Side-chain changes in a minibinder against a DNA alkylation repair protein

The binder covers a mostly helical surface of its target, a DNA alkylation repair protein from Pseudomonadota. On this surface a tryptophan, a phenylalanine and several aliphatic side chains lie among lysines and acidic residues.

Target sequence: MKEANILTRKLINLFPEVEVRNTAKSILDSYGVESYEQEPVRVRLAIIKLSGSDIEELRKTTKAAKKDFRDILSWAEYPRQSIKWSFTNGLKNKKLAKKDRAEYKKWLNTY

Starting binder, 89 residues: MSLIEEFLEKFAKAVKAFNEDPFQKTIEEIANLLKDVLEKLEIEDYEELKKESIRIVEEEQPSPELKKALKEAVEDLVDEFKKEKEAKQ

Predicted complex (target, then binder):
Amino acid sequence: MKEANILTRKLINLFPEVEVRNTAKSILDSYGVESYEQEPVRVRLAIIKLSGSDIEELRKTTKAAKKDFRDILSWAEYPRQSIKWSFTNGLKNKKLAKKDRAEYKKWLNTY
Amino acid sequence: MSLIEEFLEKFAKAVKAFNEDPFQKTIEEIANLLKDVLEKLEIEDYEELKKESIRIVEEEQPSPELKKALKEAVEDLVDEFKKEKEAKQ
Repeated sequence: MKEANILTRKLINLFPEVEVRNTAKSILDSYGVESYEQEPVRVRLAIIKLSGSDIEELRKTTKAAKKDFRDILSWAEYPRQSIKWSFTNGLKNKKLAKKDRAEYKKWLNTY
Repeated sequence: MSLIEEFLEKFAKAVKAFNEDPFQKTIEEIANLLKDVLEKLEIEDYEELKKESIRIVEEEQPSPELKKALKEAVEDLVDEFKKEKEAKQ
């Protein structure tokens, strides 16, 4: 399924009220307006995964993505590995990365 | 102020700062604060430290995904230090 369709479904589920959802879309659409802001649909998915249904978190996370979208992708797609990197002195944990990957695939496919 | 109370005040500030600007250095500060206090505390205090640290993560980290991952990391680190201290006895 195309990521754009997944994003639309996630927005409806996270922000069921139309006025709030339109505000969320406006915030998210501010990412991707600059030529150096890459992978806009993937990054917007990452933003809503991190911020959940909280509009103020959405604003903060979108602003952070405009500064460094790779950090936002890492935190959203591999949160356990990203956090444990500092806790384990930079050692990768394949079990954590596998769990992160499985949960991200599940999150993409649920409402 | 007790060692745990002093740590928890700094830990709450670091978690809040990480939530506002999640760069690598901020998460390293969180980890280092926890490691430092675990080295100073007696093993009998580890459960209180774990519970209070998790409560602060619940209060200060609004991102559901980062909250879950940070709680797991705190639990794992405390449990690792406990095993290491028990092995030295």

Nothing here is measured: the structures and the effects on binding are computed, and are best read as plausible estimates. Each variant makes one change to the template, meaning the best design so far, and is compared with it.

1. What does I27L do in the binder's second helix? It brings a predicted gain and becomes part of the template. Isoleucine rests against target W75, I83, S86 and F87, and leucine keeps all but F87. Meanwhile binder L34 reaches F87, and binder N19 forms hydrogen bonds with target K60. Moving the side chain's branch point outward may let the whole binder settle more comfortably.

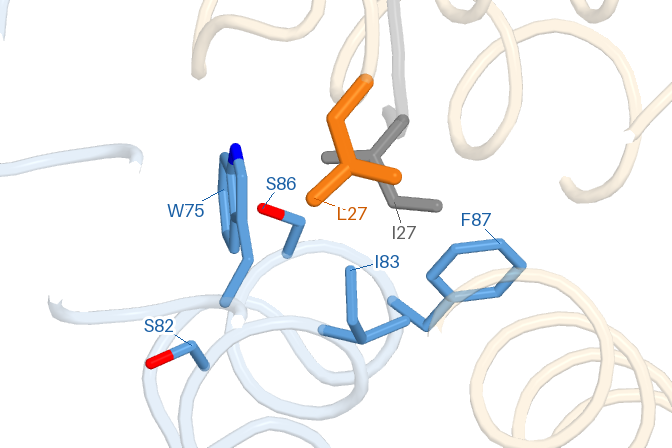
I27L beside target W75, I83, S86 and F87, with the old side chain gray, the new one orange and target residues blue. The close-ups each come from a single predicted structure, whose polar contacts are dashed; the description keeps to bonds found in a majority of the models.

2. How does F18Y fare in the first helix? It is predicted to be strongly deleterious, so F18 stays. The phenylalanine lies against target W75, whereas the tyrosine variant cannot be placed reliably on the target. The added hydroxyl may lack room or a hydrogen-bonding partner, though there are no dependable contacts to confirm this.

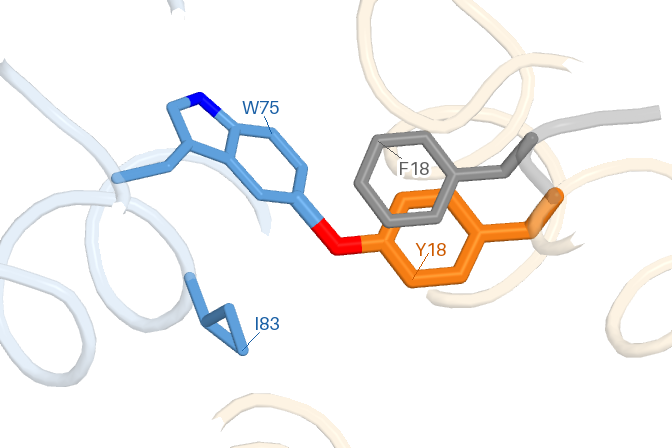
F18Y with target W75 and I83.

3. What follows from F23V, in the loop between those helices? The variant is predicted to bind more weakly and is set aside. Phenylalanine spreads across target A64, K67, D68 and D71, while valine only grazes W75. A greasy side chain with little to lean on may be a poor match for this largely charged patch.

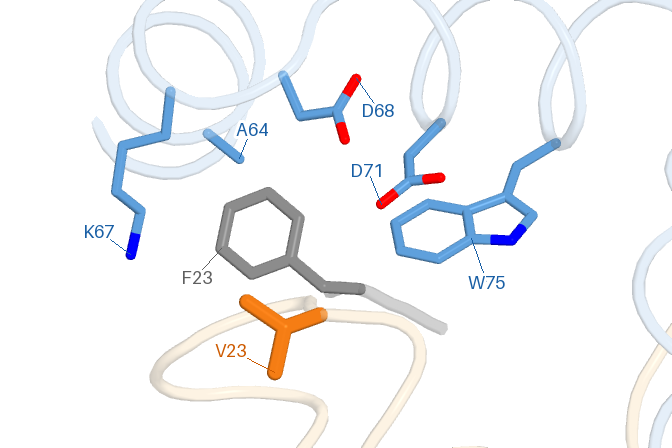
F23V with target A64, K67, D68, D71 and W75.

4. What is the effect of A31L, in the second helix? The result is a predicted loss, and alanine remains. It fits against target S86 and F87, of which leucine keeps only F87. Binder L27 also leaves target S86, and binder L34 leaves F87. The extra bulk seems to shift the helix, at a cost that new contacts, including a salt bridge from binder E20 to target K60, do not repay.

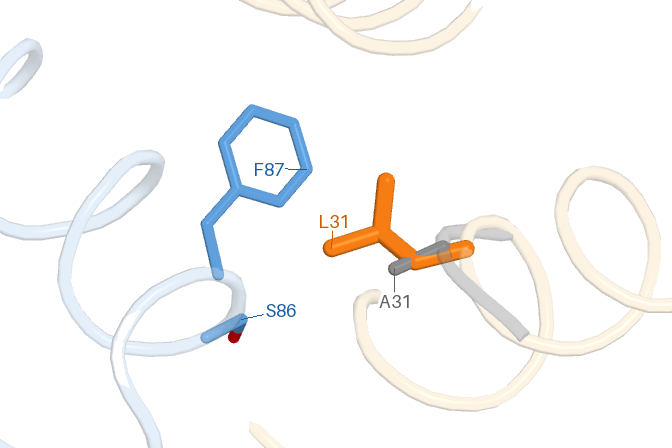
A31L beside target S86 and F87.

5. How does the fourth helix respond to A69I? The change is predicted to be neutral and is not kept. Both side chains touch target P79 and I83. Isoleucine appears to fit, but finds no new partner, and the salt bridge between binder E72 and target R80 disappears.

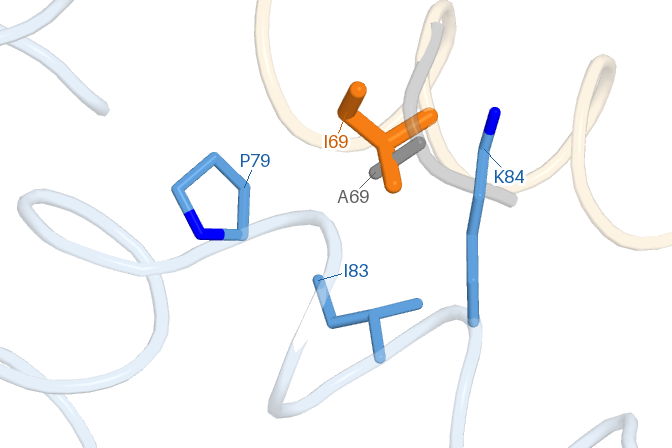
A69I with target P79, I83 and K84.

6. And A73I, one turn farther along? This is a large predicted loss, leaving the template as it is. Alanine sits directly against target F87, and with isoleucine no trustworthy bound arrangement emerges. The helix probably passes so close to the target here that little more than a methyl group fits.

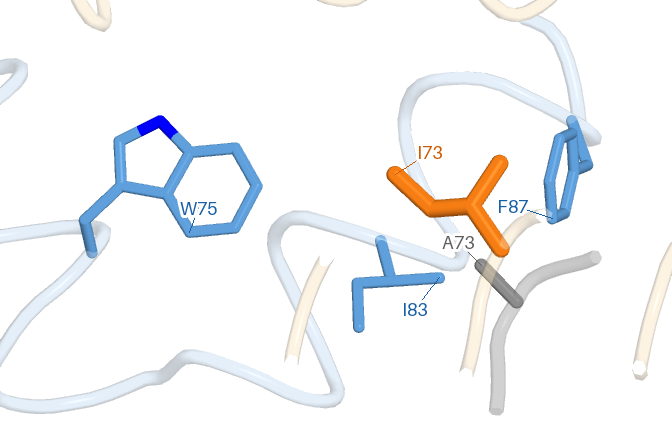
A73I with target W75, I83 and F87.

7. What comes of P62K, in the loop before the fourth helix? The variant is predicted to bind much more tightly and becomes the template. Proline and lysine both lie against target E57, so the contacts alone do not explain the difference. A positive charge near that glutamate may help, as may a loop freed from proline's ring, but no salt bridge appears.

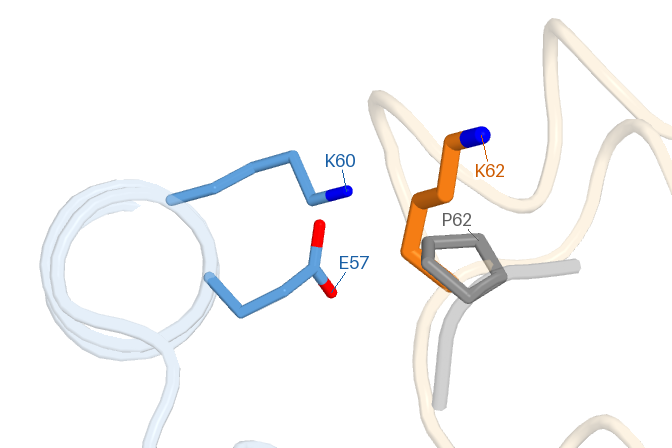
P62K near target E57 and K60.

8. What does the charge reversal E80K do in the fourth helix? Predicted binding hardly moves, and the template keeps glutamate. Neither side chain makes a lasting contact with the target, which probably explains why the sign of the charge matters so little here.

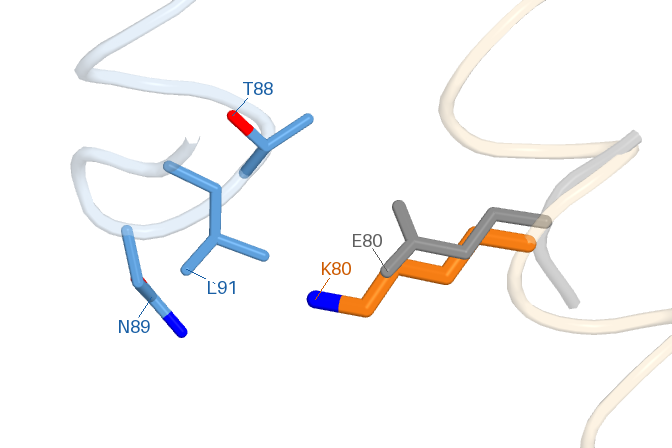
E80K with target T88, N89 and L91.

9. How does F23M compare with the template? It is predicted to bind far more weakly and is dropped. The phenylalanine ring covers target A64, K67, D68 and D71, but methionine merely brushes K67, D71 and W75. Although similar in size, the flexible chain apparently brings hydrophobic surface without settling onto the patch.

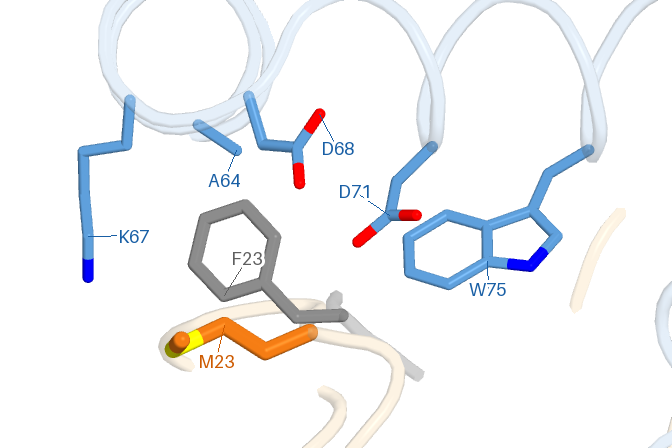
F23M with target A64, K67, D68, D71 and W75.

10. What about F23I at the same position? A large predicted loss results, and phenylalanine stays. Isoleucine gives up the ring's packing and makes only glancing contact with target D71 and W75. As with valine and methionine, being hydrophobic does not seem enough to stand in for the ring.

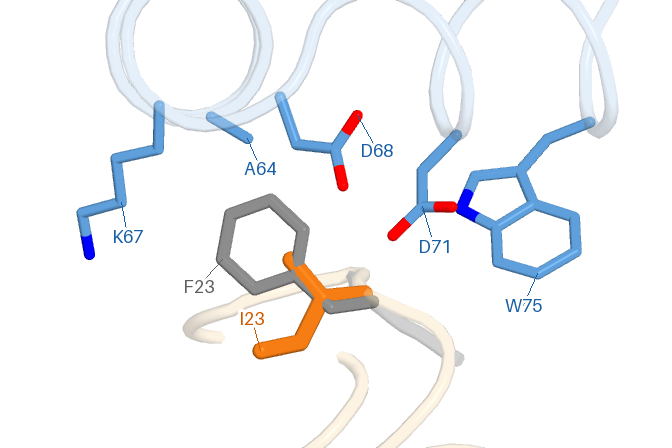
F23I with target A64, K67, D68, D71 and W75.

11. What happens with E65V, near the start of the fourth helix? It is predicted to be beneficial and joins the template. Glutamate forms a salt bridge with target K49. Valine gives that up, yet still touches K49 and adds target L50 and P79, while binder F18 gains target I83. An exposed salt bridge competes with water and is often worth little, so covering these nonpolar side chains is plausibly the better trade.

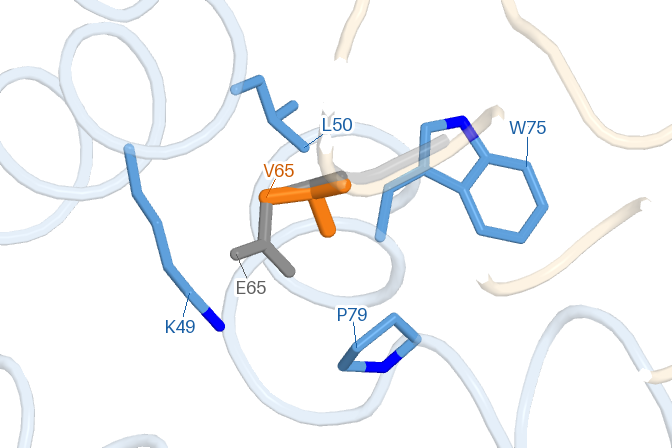
E65V with target K49, L50, W75 and P79.

12. What does A73Y do in the fourth helix? The change is predicted to be strongly deleterious and is not adopted. Tyrosine touches target I83 as well as alanine's partner F87, and binder E80 gains a salt bridge to target K84. However, binder F18, A31 and L34 lose their respective contacts with target I83, S86 and F87. The ring may act as a wedge, which agrees with the isoleucine result here.

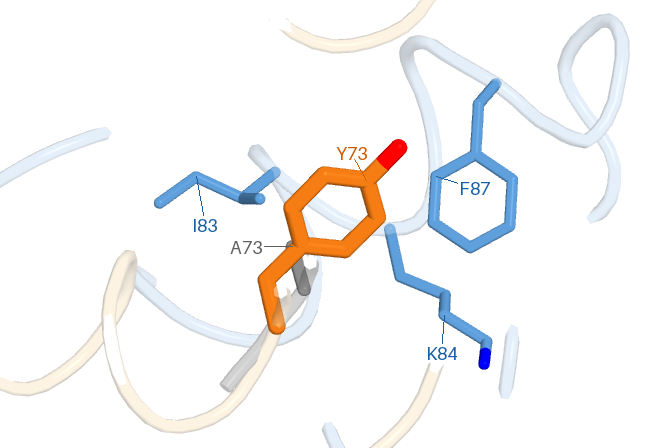
A73Y beside target I83, K84 and F87.

13. How does A69L turn out? It gives a large predicted loss, so alanine is retained. Leucine adds target R80 to the existing contacts with P79 and I83, but binder F18 and L66 come away from I83, and binder L34 from target F87. Since isoleucine is tolerated on an earlier template, the trouble may be leucine's shape or its altered surroundings rather than size alone.

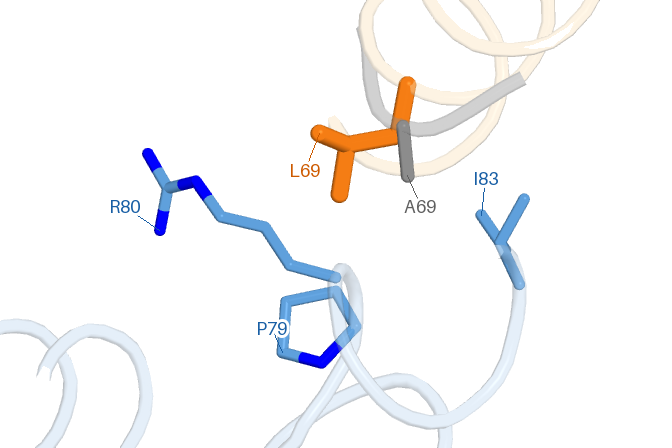
A69L beside target P79, R80 and I83.

14. What is the effect of E28T, in the second helix? It makes no appreciable predicted difference, and the template is unchanged. Glutamate and threonine each just skim target S86. The position appears to lie at the margin of the interface, where neither contributes much.

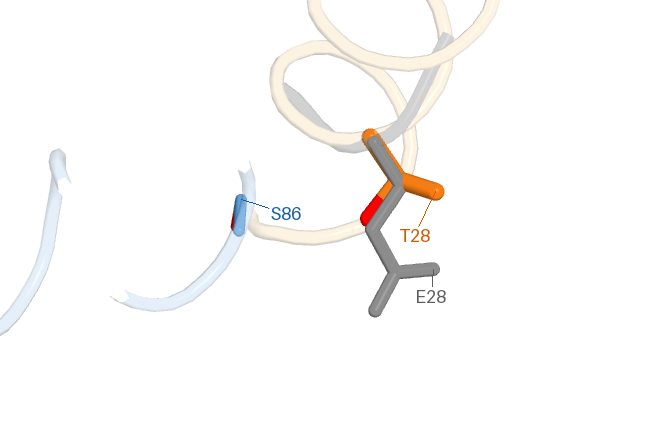
E28T near target S86.

15. What happens when F23N puts a polar residue in the loop? The variant is predicted to bind about as well as the template, which keeps phenylalanine. The ring's contacts with target A64, K67 and D68 give way to light touches on D71 and W75, and binder P22 and Q24 lose backbone hydrogen bonds to the target. These contacts do not explain the tolerance. Perhaps asparagine suits the loop's shape, or its wet, charged surroundings, better than valine, methionine or isoleucine.

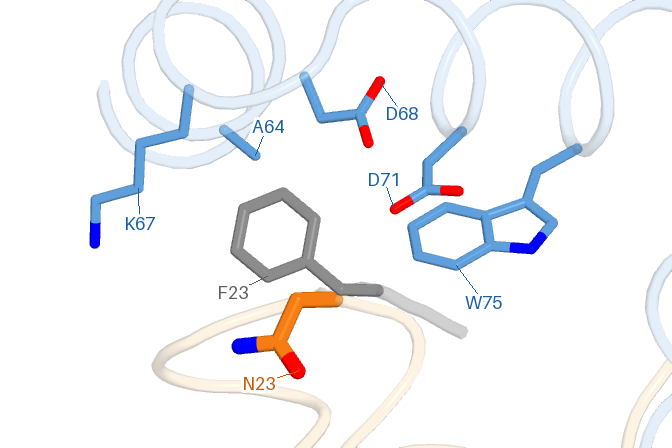
F23N with target A64, K67, D68, D71 and W75.

16. How does K68P affect the design? It is predicted to be neutral and is not carried forward. The lysine, in the fourth helix, sits near the like charge of target R80, while proline has no consistent target contact. Any relief from repulsion may be offset by proline's strain on the helix, or by binder L34 losing touch with target F87.

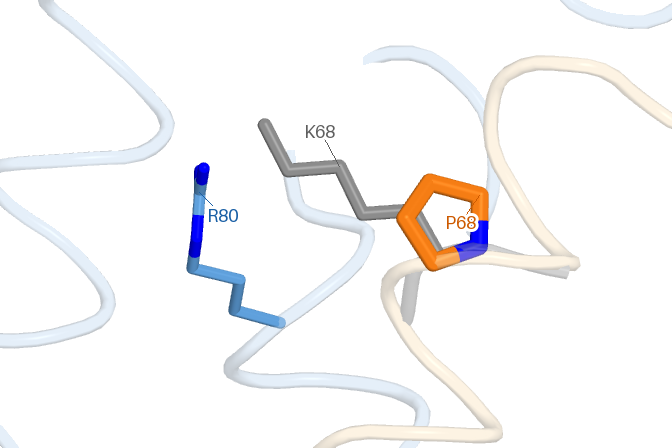
K68P near target R80.

17. What does P22Y do in the loop after the first helix? Binding is predicted to weaken, and proline stays. It touches target A64 and makes a backbone hydrogen bond to W75. Tyrosine keeps both, adds packing against target T61, I72 and W75, and hydrogen-bonds to T61. Yet binder F18, N19 and F23 lose contacts with target I83, K60 and A64 respectively, suggesting that the larger residue gains at its neighbors' expense.

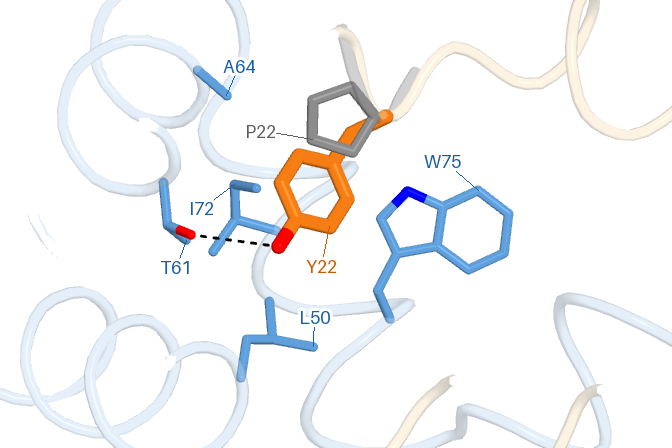
P22Y with target L50, T61, A64, I72 and W75.

18. And P22V at the same site? This variant is predicted to bind much more weakly and is set aside. Valine touches target W75 but loses the backbone hydrogen bond to it, along with the contact to A64. Binder F18, N19 and F23 suffer the same losses as with tyrosine. Both results suggest that proline's rigidity holds the loop in a shape that positions its neighbors.

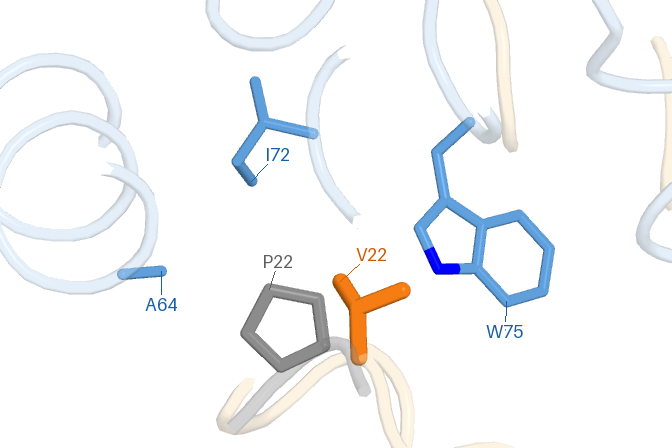
P22V with target A64, I72 and W75.

The best design overall carries I27L, P62K and E65V. It is predicted to bind much more tightly than the starting binder, and its interface is modelled with confidence.

Final binder sequence: MSLIEEFLEKFAKAVKAFNEDPFQKTLEEIANLLKDVLEKLEIEDYEELKKESIRIVEEEQKSPVLKKALKEAVEDLVDEFKKEKEAKQ

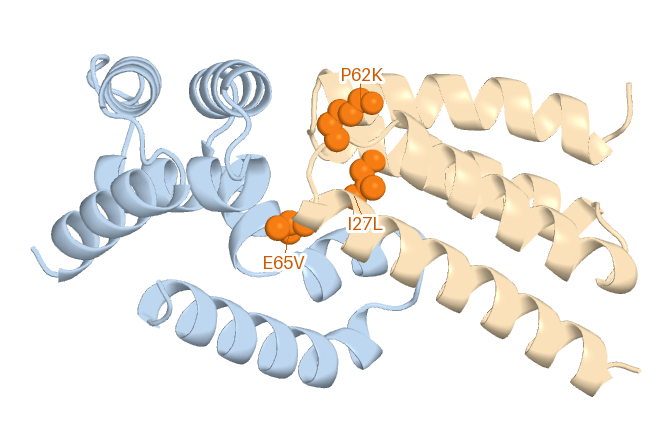
The whole final complex, with the target pale blue, the binder pale orange and the side chains of I27L, P62K and E65V as orange spheres.

The predictions favor a binder that covers target W75, I83 and F87 with closely fitted nonpolar side chains, supplied here by binder F18, L27, L34, L66, L70 and L77. Valine at binder position 65 extends that cover to target L50 and P79. Around this center, they favor lysine at binder position 62, beside target E57, and proline at 22. Binder N19, Q24, K35 and S63 add hydrogen bonds, and binder E72 and D76 pair with target R80 and K84, though no variant changes these positions.

The predictions also favor alanine at binder positions 31 and 73, alanine or isoleucine at 69, and phenylalanine or asparagine at 23. They argue against tyrosine at 18, tyrosine or valine at 22, valine, isoleucine or methionine at 23, and leucine at 69. Above all, they disfavor added bulk facing target F87, where a larger side chain can cost its neighbors their contacts.